Biochemist: The target is a DUF4265 domain-containing protein from Actinomycetes, possibly just one domain of it, and the binder is an 89-residue minibinder.

Target: MLNVTDIPAAEHPHSFPELTITRCCFSPAQSPFFTYGICYLDVVTIDSAHLVASVVQKSGHRTLRVALVADHQDRNQLHELLHGKVVEAALPHEWLQSTYLSVDLPPGTDPATLREALKAPAQAGALHWEIDS

Starting binder: QSESSEERLRRRAANALEALIKKGKSMGDKELVELAKRTIEKIRRKHGIDSRMRIKMVVLINLAEEIIKSGSKENIRRALSIMRSILRQ

How does the binder sit?

Structural biologist: These structures and outcomes are all model predictions, so experiments might show otherwise. The binder's third helix lies across target strands. Its I55 rests against the target's A67, Y100, H128, W129 and E130, while its V58, V59 and K56 meet A67, Y100 and Y36, respectively. Binder R52 forms a salt bridge with target D132, and binder N62 hydrogen-bonds to the backbone of target L68 and A70. From helix 4, N75, R78 and I82 reach the target's Q97, L96 and F34, and from helix 1, R12 pairs with target D71.

Biochemist: What would you anticipate from I55L with N62D?

Structural biologist: A predicted decline, with no reliable pose. Leucine changes the shape of a central side chain, and aspartate lacks the amide NH2 that asparagine can offer to backbone carbonyls. Either could be responsible.

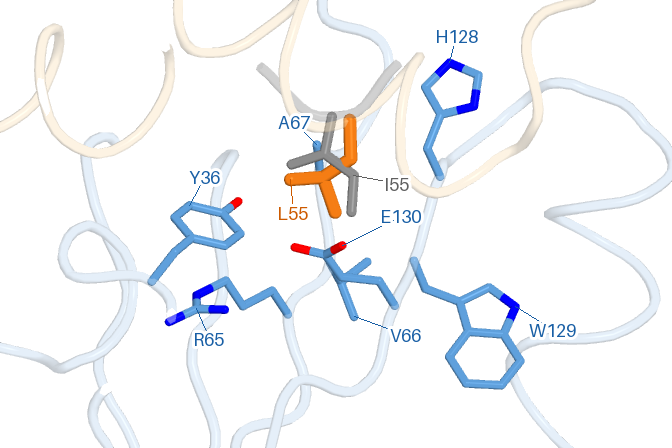
I55L near target A67, H128, W129 and E130, with the old side chain gray, the new one orange and target residues blue. Dashes in these pictures mark polar contacts in a single prediction; the text goes by what most predictions agree on, which may be fewer bonds.

Biochemist: Would N75T hurt binding?

Structural biologist: Likely no real effect, by the prediction. The shorter threonine gives up the hydrogen bond to target Q97, while binder N62 gains contact with target T99 and binder E65 pairs with target R75. That bond may be dispensable or compensated for. We keep the starting design.

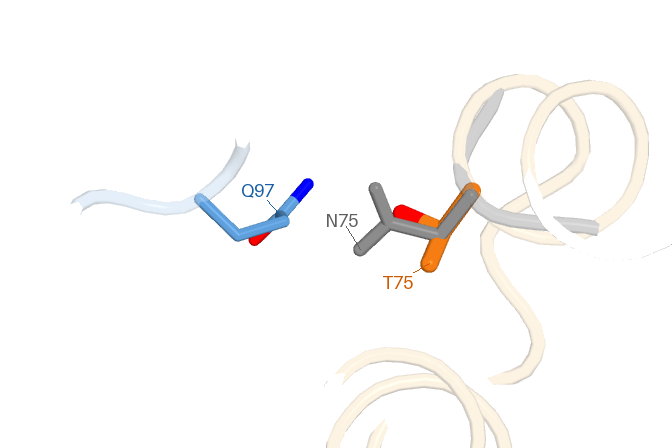
N75T beside target Q97, with the old binder laid onto the new pose.

Biochemist: Which binds more tightly, the K56L variant or the starting design?

Structural biologist: The variant is predicted to, and it becomes the working design. Lysine lay against target Y36, whereas leucine only grazes F34 and Y36 in this model. An uncharged, nonpolar side chain may suit that aromatic patch better. Binder S85 also gains a hydrogen bond to the backbone of target F34.

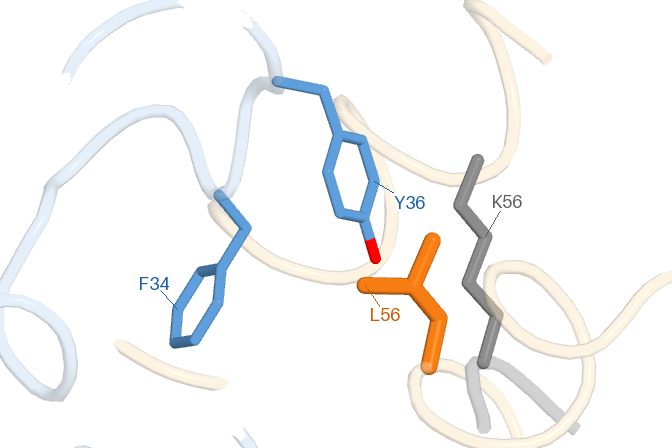
K56L beside target F34 and Y36.

Biochemist: Does R52P make the association less stable?

Structural biologist: Yes, in the model. Proline still touches target Y36 but loses arginine's salt bridge, here to target E130, although binder S51 picks up a hydrogen bond to E130. The missing charge probably matters, and proline may also disturb the helix. We keep R52.

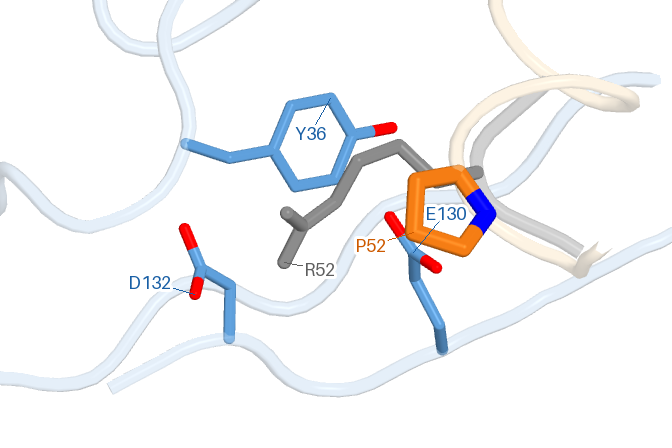
R52P with target Y36, E130 and D132.

Biochemist: Is the variant with S51K and V59A a poorer binder than the working design?

Structural biologist: No, it is predicted to be far better, and both mutations carry forward. Serine hardly reached target E130, whereas lysine lies against it, bringing positive charge to an acidic area. Alanine keeps valine's contact with target Y100 and may let the helix settle closer. Binder N62 also trades a hydrogen bond to target T99 for packing. I can't divide the credit between the mutations.

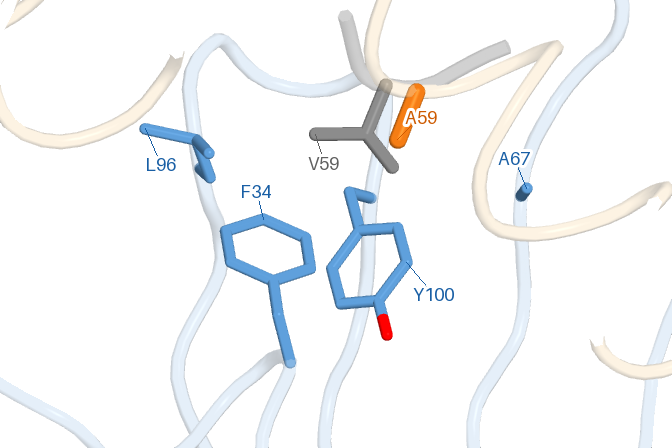
V59A with target F34, A67, L96 and Y100.

Biochemist: With R52E and I82Y together, is binding increased, decreased or unchanged?

Structural biologist: Greatly decreased in the prediction, with no dependable pose, so neither stays. Arginine was pairing with target D132, which glutamate would likely repel. Tyrosine puts a larger ring where isoleucine met target F34. Both may contribute.

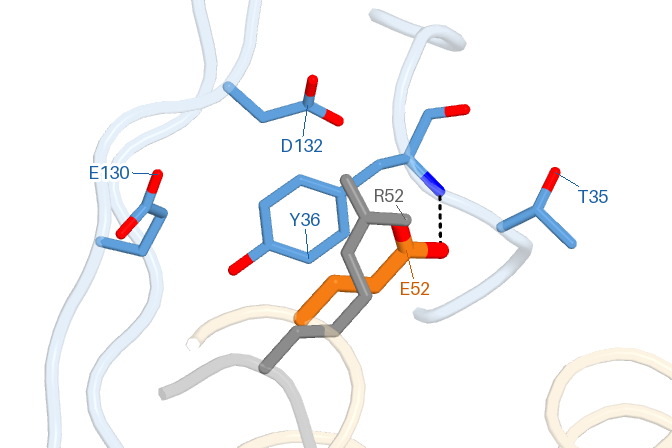
R52E near target Y36, E130 and D132.

Biochemist: What do you expect from I67V with R78I?

Structural biologist: A predicted improvement, and both join the working design. Binder position 67 has no lasting target contact with either side chain. At 78, isoleucine rests on target L96 as arginine did, and a hydrocarbon side chain plausibly suits that leucine better. An indirect effect of I67V remains possible.

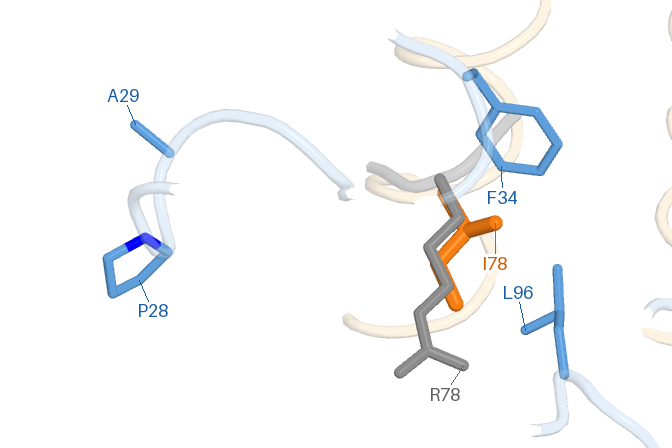
R78I with target P28, A29, F34 and L96.

Biochemist: Would V58A weaken the binder's hold?

Structural biologist: Yes, it's predicted to. Valine sits against target A67, while alanine only brushes A67, L68 and H128. Losing two methyl groups probably leaves a gap, which new salt bridges from binder R52 and E65 to target E130 and R75 don't appear to offset. V58 stays.

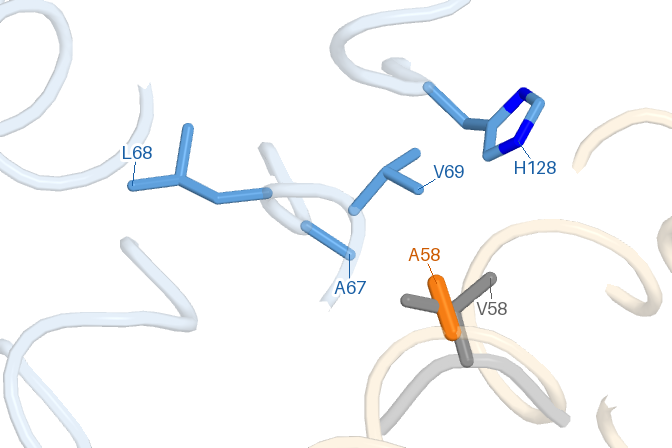
V58A with target A67, L68, V69 and H128.

Biochemist: Compare the variant carrying R54Y and I82F with the working design. Which binds more tightly?

Structural biologist: The working design, by a wide predicted margin. Tyrosine keeps arginine's contact with target H128 but drops the charge. Phenylalanine at 82 leaves target F34 for L96 and Y100. Both variants with a ring at 82 fare badly, hinting at a poor fit, but each carries a second mutation.

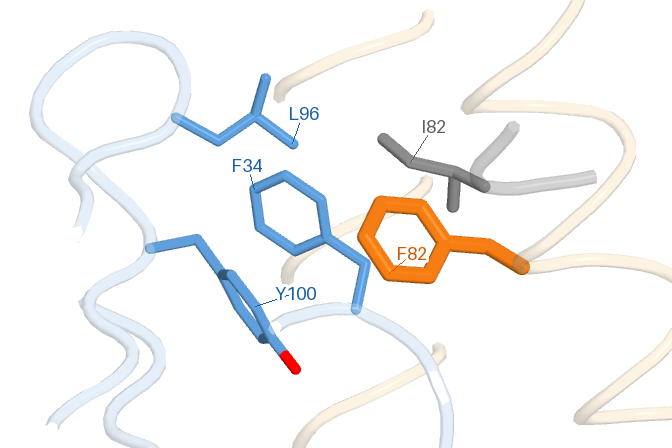
I82F with target F34, L96 and Y100.

Biochemist: Does K51Y destabilize the complex?

Structural biologist: Yes, markedly, according to the model. Lysine lies along target E130, and tyrosine scarcely reaches it. A flexible, positive side chain seems to suit that glutamate much better than a neutral ring, so we keep K51.

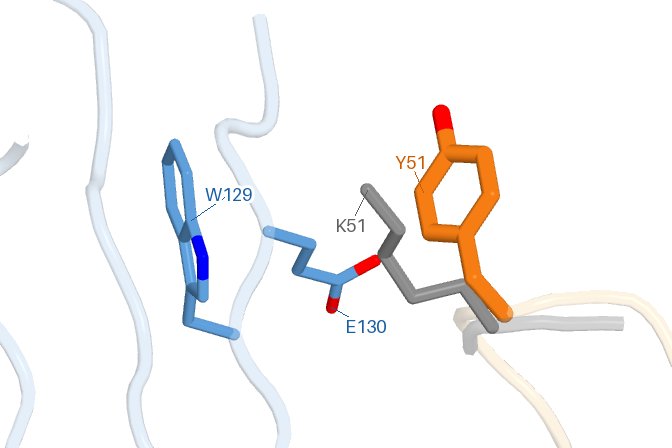
K51Y beside target W129 and E130.

Biochemist: Do E66K and S85N together make a poorer binder?

Structural biologist: Yes, much poorer in the prediction, and both are dropped. Position 66 still touches target Q97, with its charge reversed. Asparagine at 85 stays against target F34 but loses serine's hydrogen bond to its backbone. That loss could matter, though I can't separate it from the charge reversal. Binder R52 gains a salt bridge to target E130 without rescuing the variant.

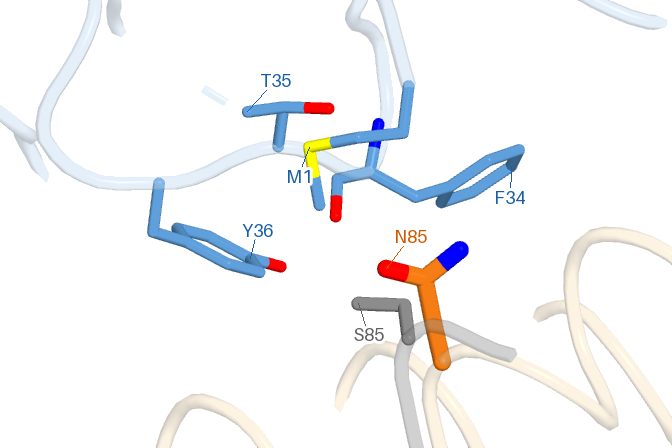
S85N with target F34, T35 and Y36.

Biochemist: How would you classify the effect of R52N on binding?

Structural biologist: As a large predicted decrease. Asparagine keeps the contact with target Y36 but cannot make the salt bridge to D132. Together with the proline and glutamate variants, this suggests that position 52 needs arginine's reach and positive charge, so it stays.

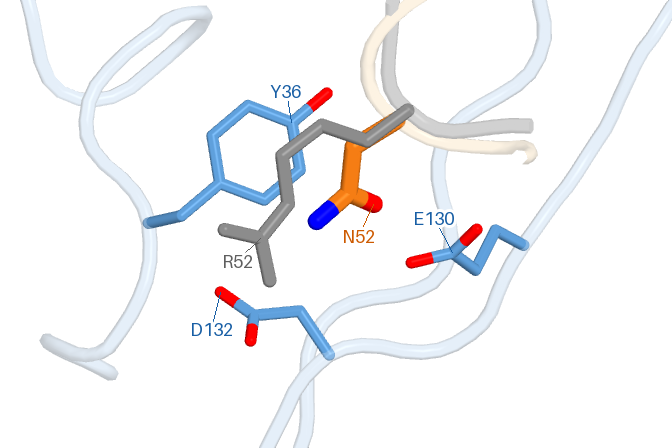
R52N with target Y36, E130 and D132.

Biochemist: If you tried L63E, what would you anticipate?

Structural biologist: A decline in modelled binding, so leucine stays. Both side chains only skim target Q97, and the contacts don't explain the difference.

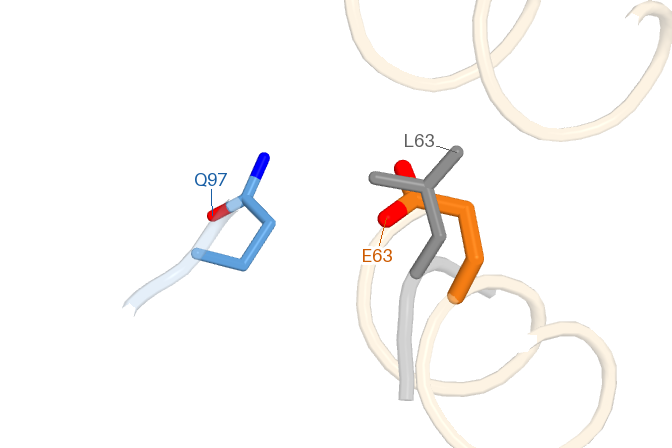
L63E near target Q97.

Biochemist: Would R54P with I55F hurt binding?

Structural biologist: Yes, badly, by the prediction. Proline nearly loses contact with target H128 and may distort helix 3. Phenylalanine leaves target Y100, H128 and W129, reaching F34, R65 and V66 instead. Binder K51 and V58 lose their hold on target E130 and A67, despite new contacts nearby. The helix seems to be reseated, and either mutation could cause that. Neither is kept.

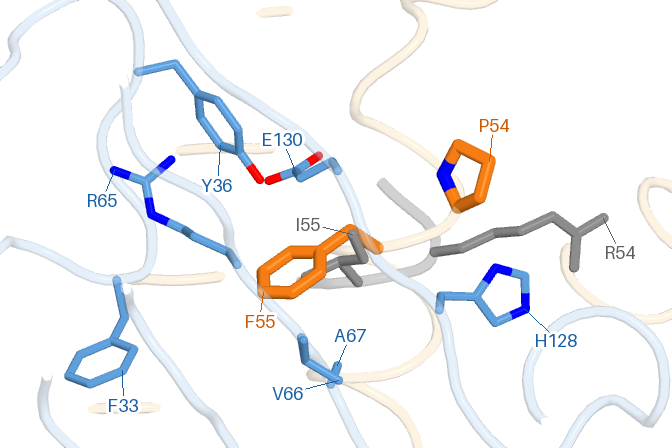
I55F and R54P with target R65, V66, A67, H128 and E130.

Biochemist: Between the working design and the variant with L56Y and A59W, which binds more tightly?

Structural biologist: The working design is predicted to, by far, and the variant finds no convincing pose. By now binder L56 lies against target F34 and Y36, and binder A59 against F34 and Y100. Adding two large rings probably overcrowds this snug patch, though either might suffice.

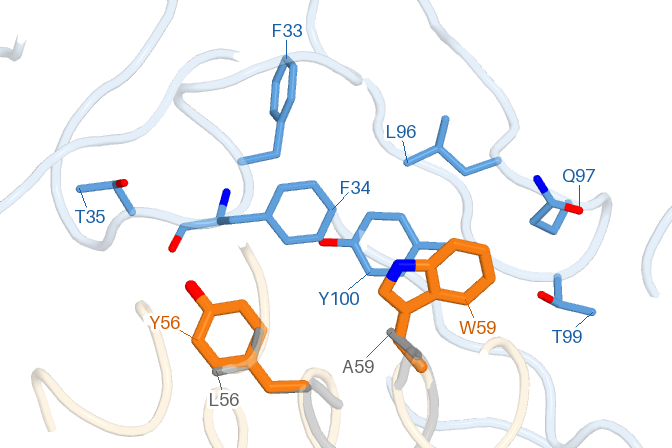
A59W and L56Y near target F34, L96 and Y100.

Biochemist: Does I55V make the association less stable?

Structural biologist: No, it is predicted to become more stable, and the mutation is kept. Valine gives up target A67 but retains Y100, H128, W129 and E130. Binder V58 gains contact with target H128, and binder N62 a hydrogen bond to the backbone of target A70. Removing one carbon may let the helix seat better, which is consistent with the poorer variants carrying leucine or phenylalanine here.

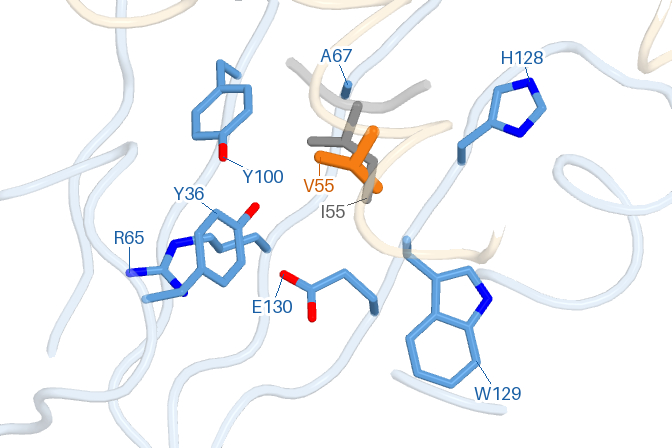
I55V with target A67, Y100, H128, W129 and E130.

Biochemist: Which design is best overall?

Structural biologist: That one, combining S51K, I55V, K56L, V59A, I67V and R78I. It is predicted to bind far better than the starting design, with a confidently modelled interface.

Final binder: QSESSEERLRRRAANALEALIKKGKSMGDKELVELAKRTIEKIRRKHGIDKRMRVLMVALINLAEEVIKSGSKENIRIALSIMRSILRQ

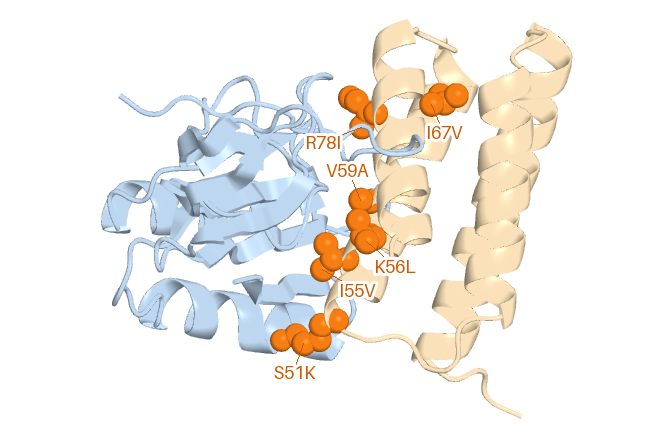
The final complex, with the target pale blue, the binder pale orange and side chains that differ from the start as orange spheres.

Biochemist: So what does this target want from a binder?

Structural biologist: The predictions favor a compact nonpolar face on helix 3. That means valine at 55 against target Y100, H128 and W129, valine at 58 against A67, and alanine at 59 against Y100. Around it, they favor leucine at 56 and isoleucines at 78 and 82 over the target's F34, Y36 and L96 patch. Long, positive K51 and R52 suit the target's acidic E130 and D132.

The best design also keeps binder N62 and S85 hydrogen-bonded to the target backbone, R54 on target H128 and R12 paired with target D71. Binder N75 appears more forgiving.

The predictions argue against removing the positive charge at 51 or 52, shrinking 58 to alanine, or putting glutamate at 63. Prolines in helix 3 and aromatic rings at 54, 55, 56, 59 or 82 also look unfavorable, although most of that evidence comes from paired mutations.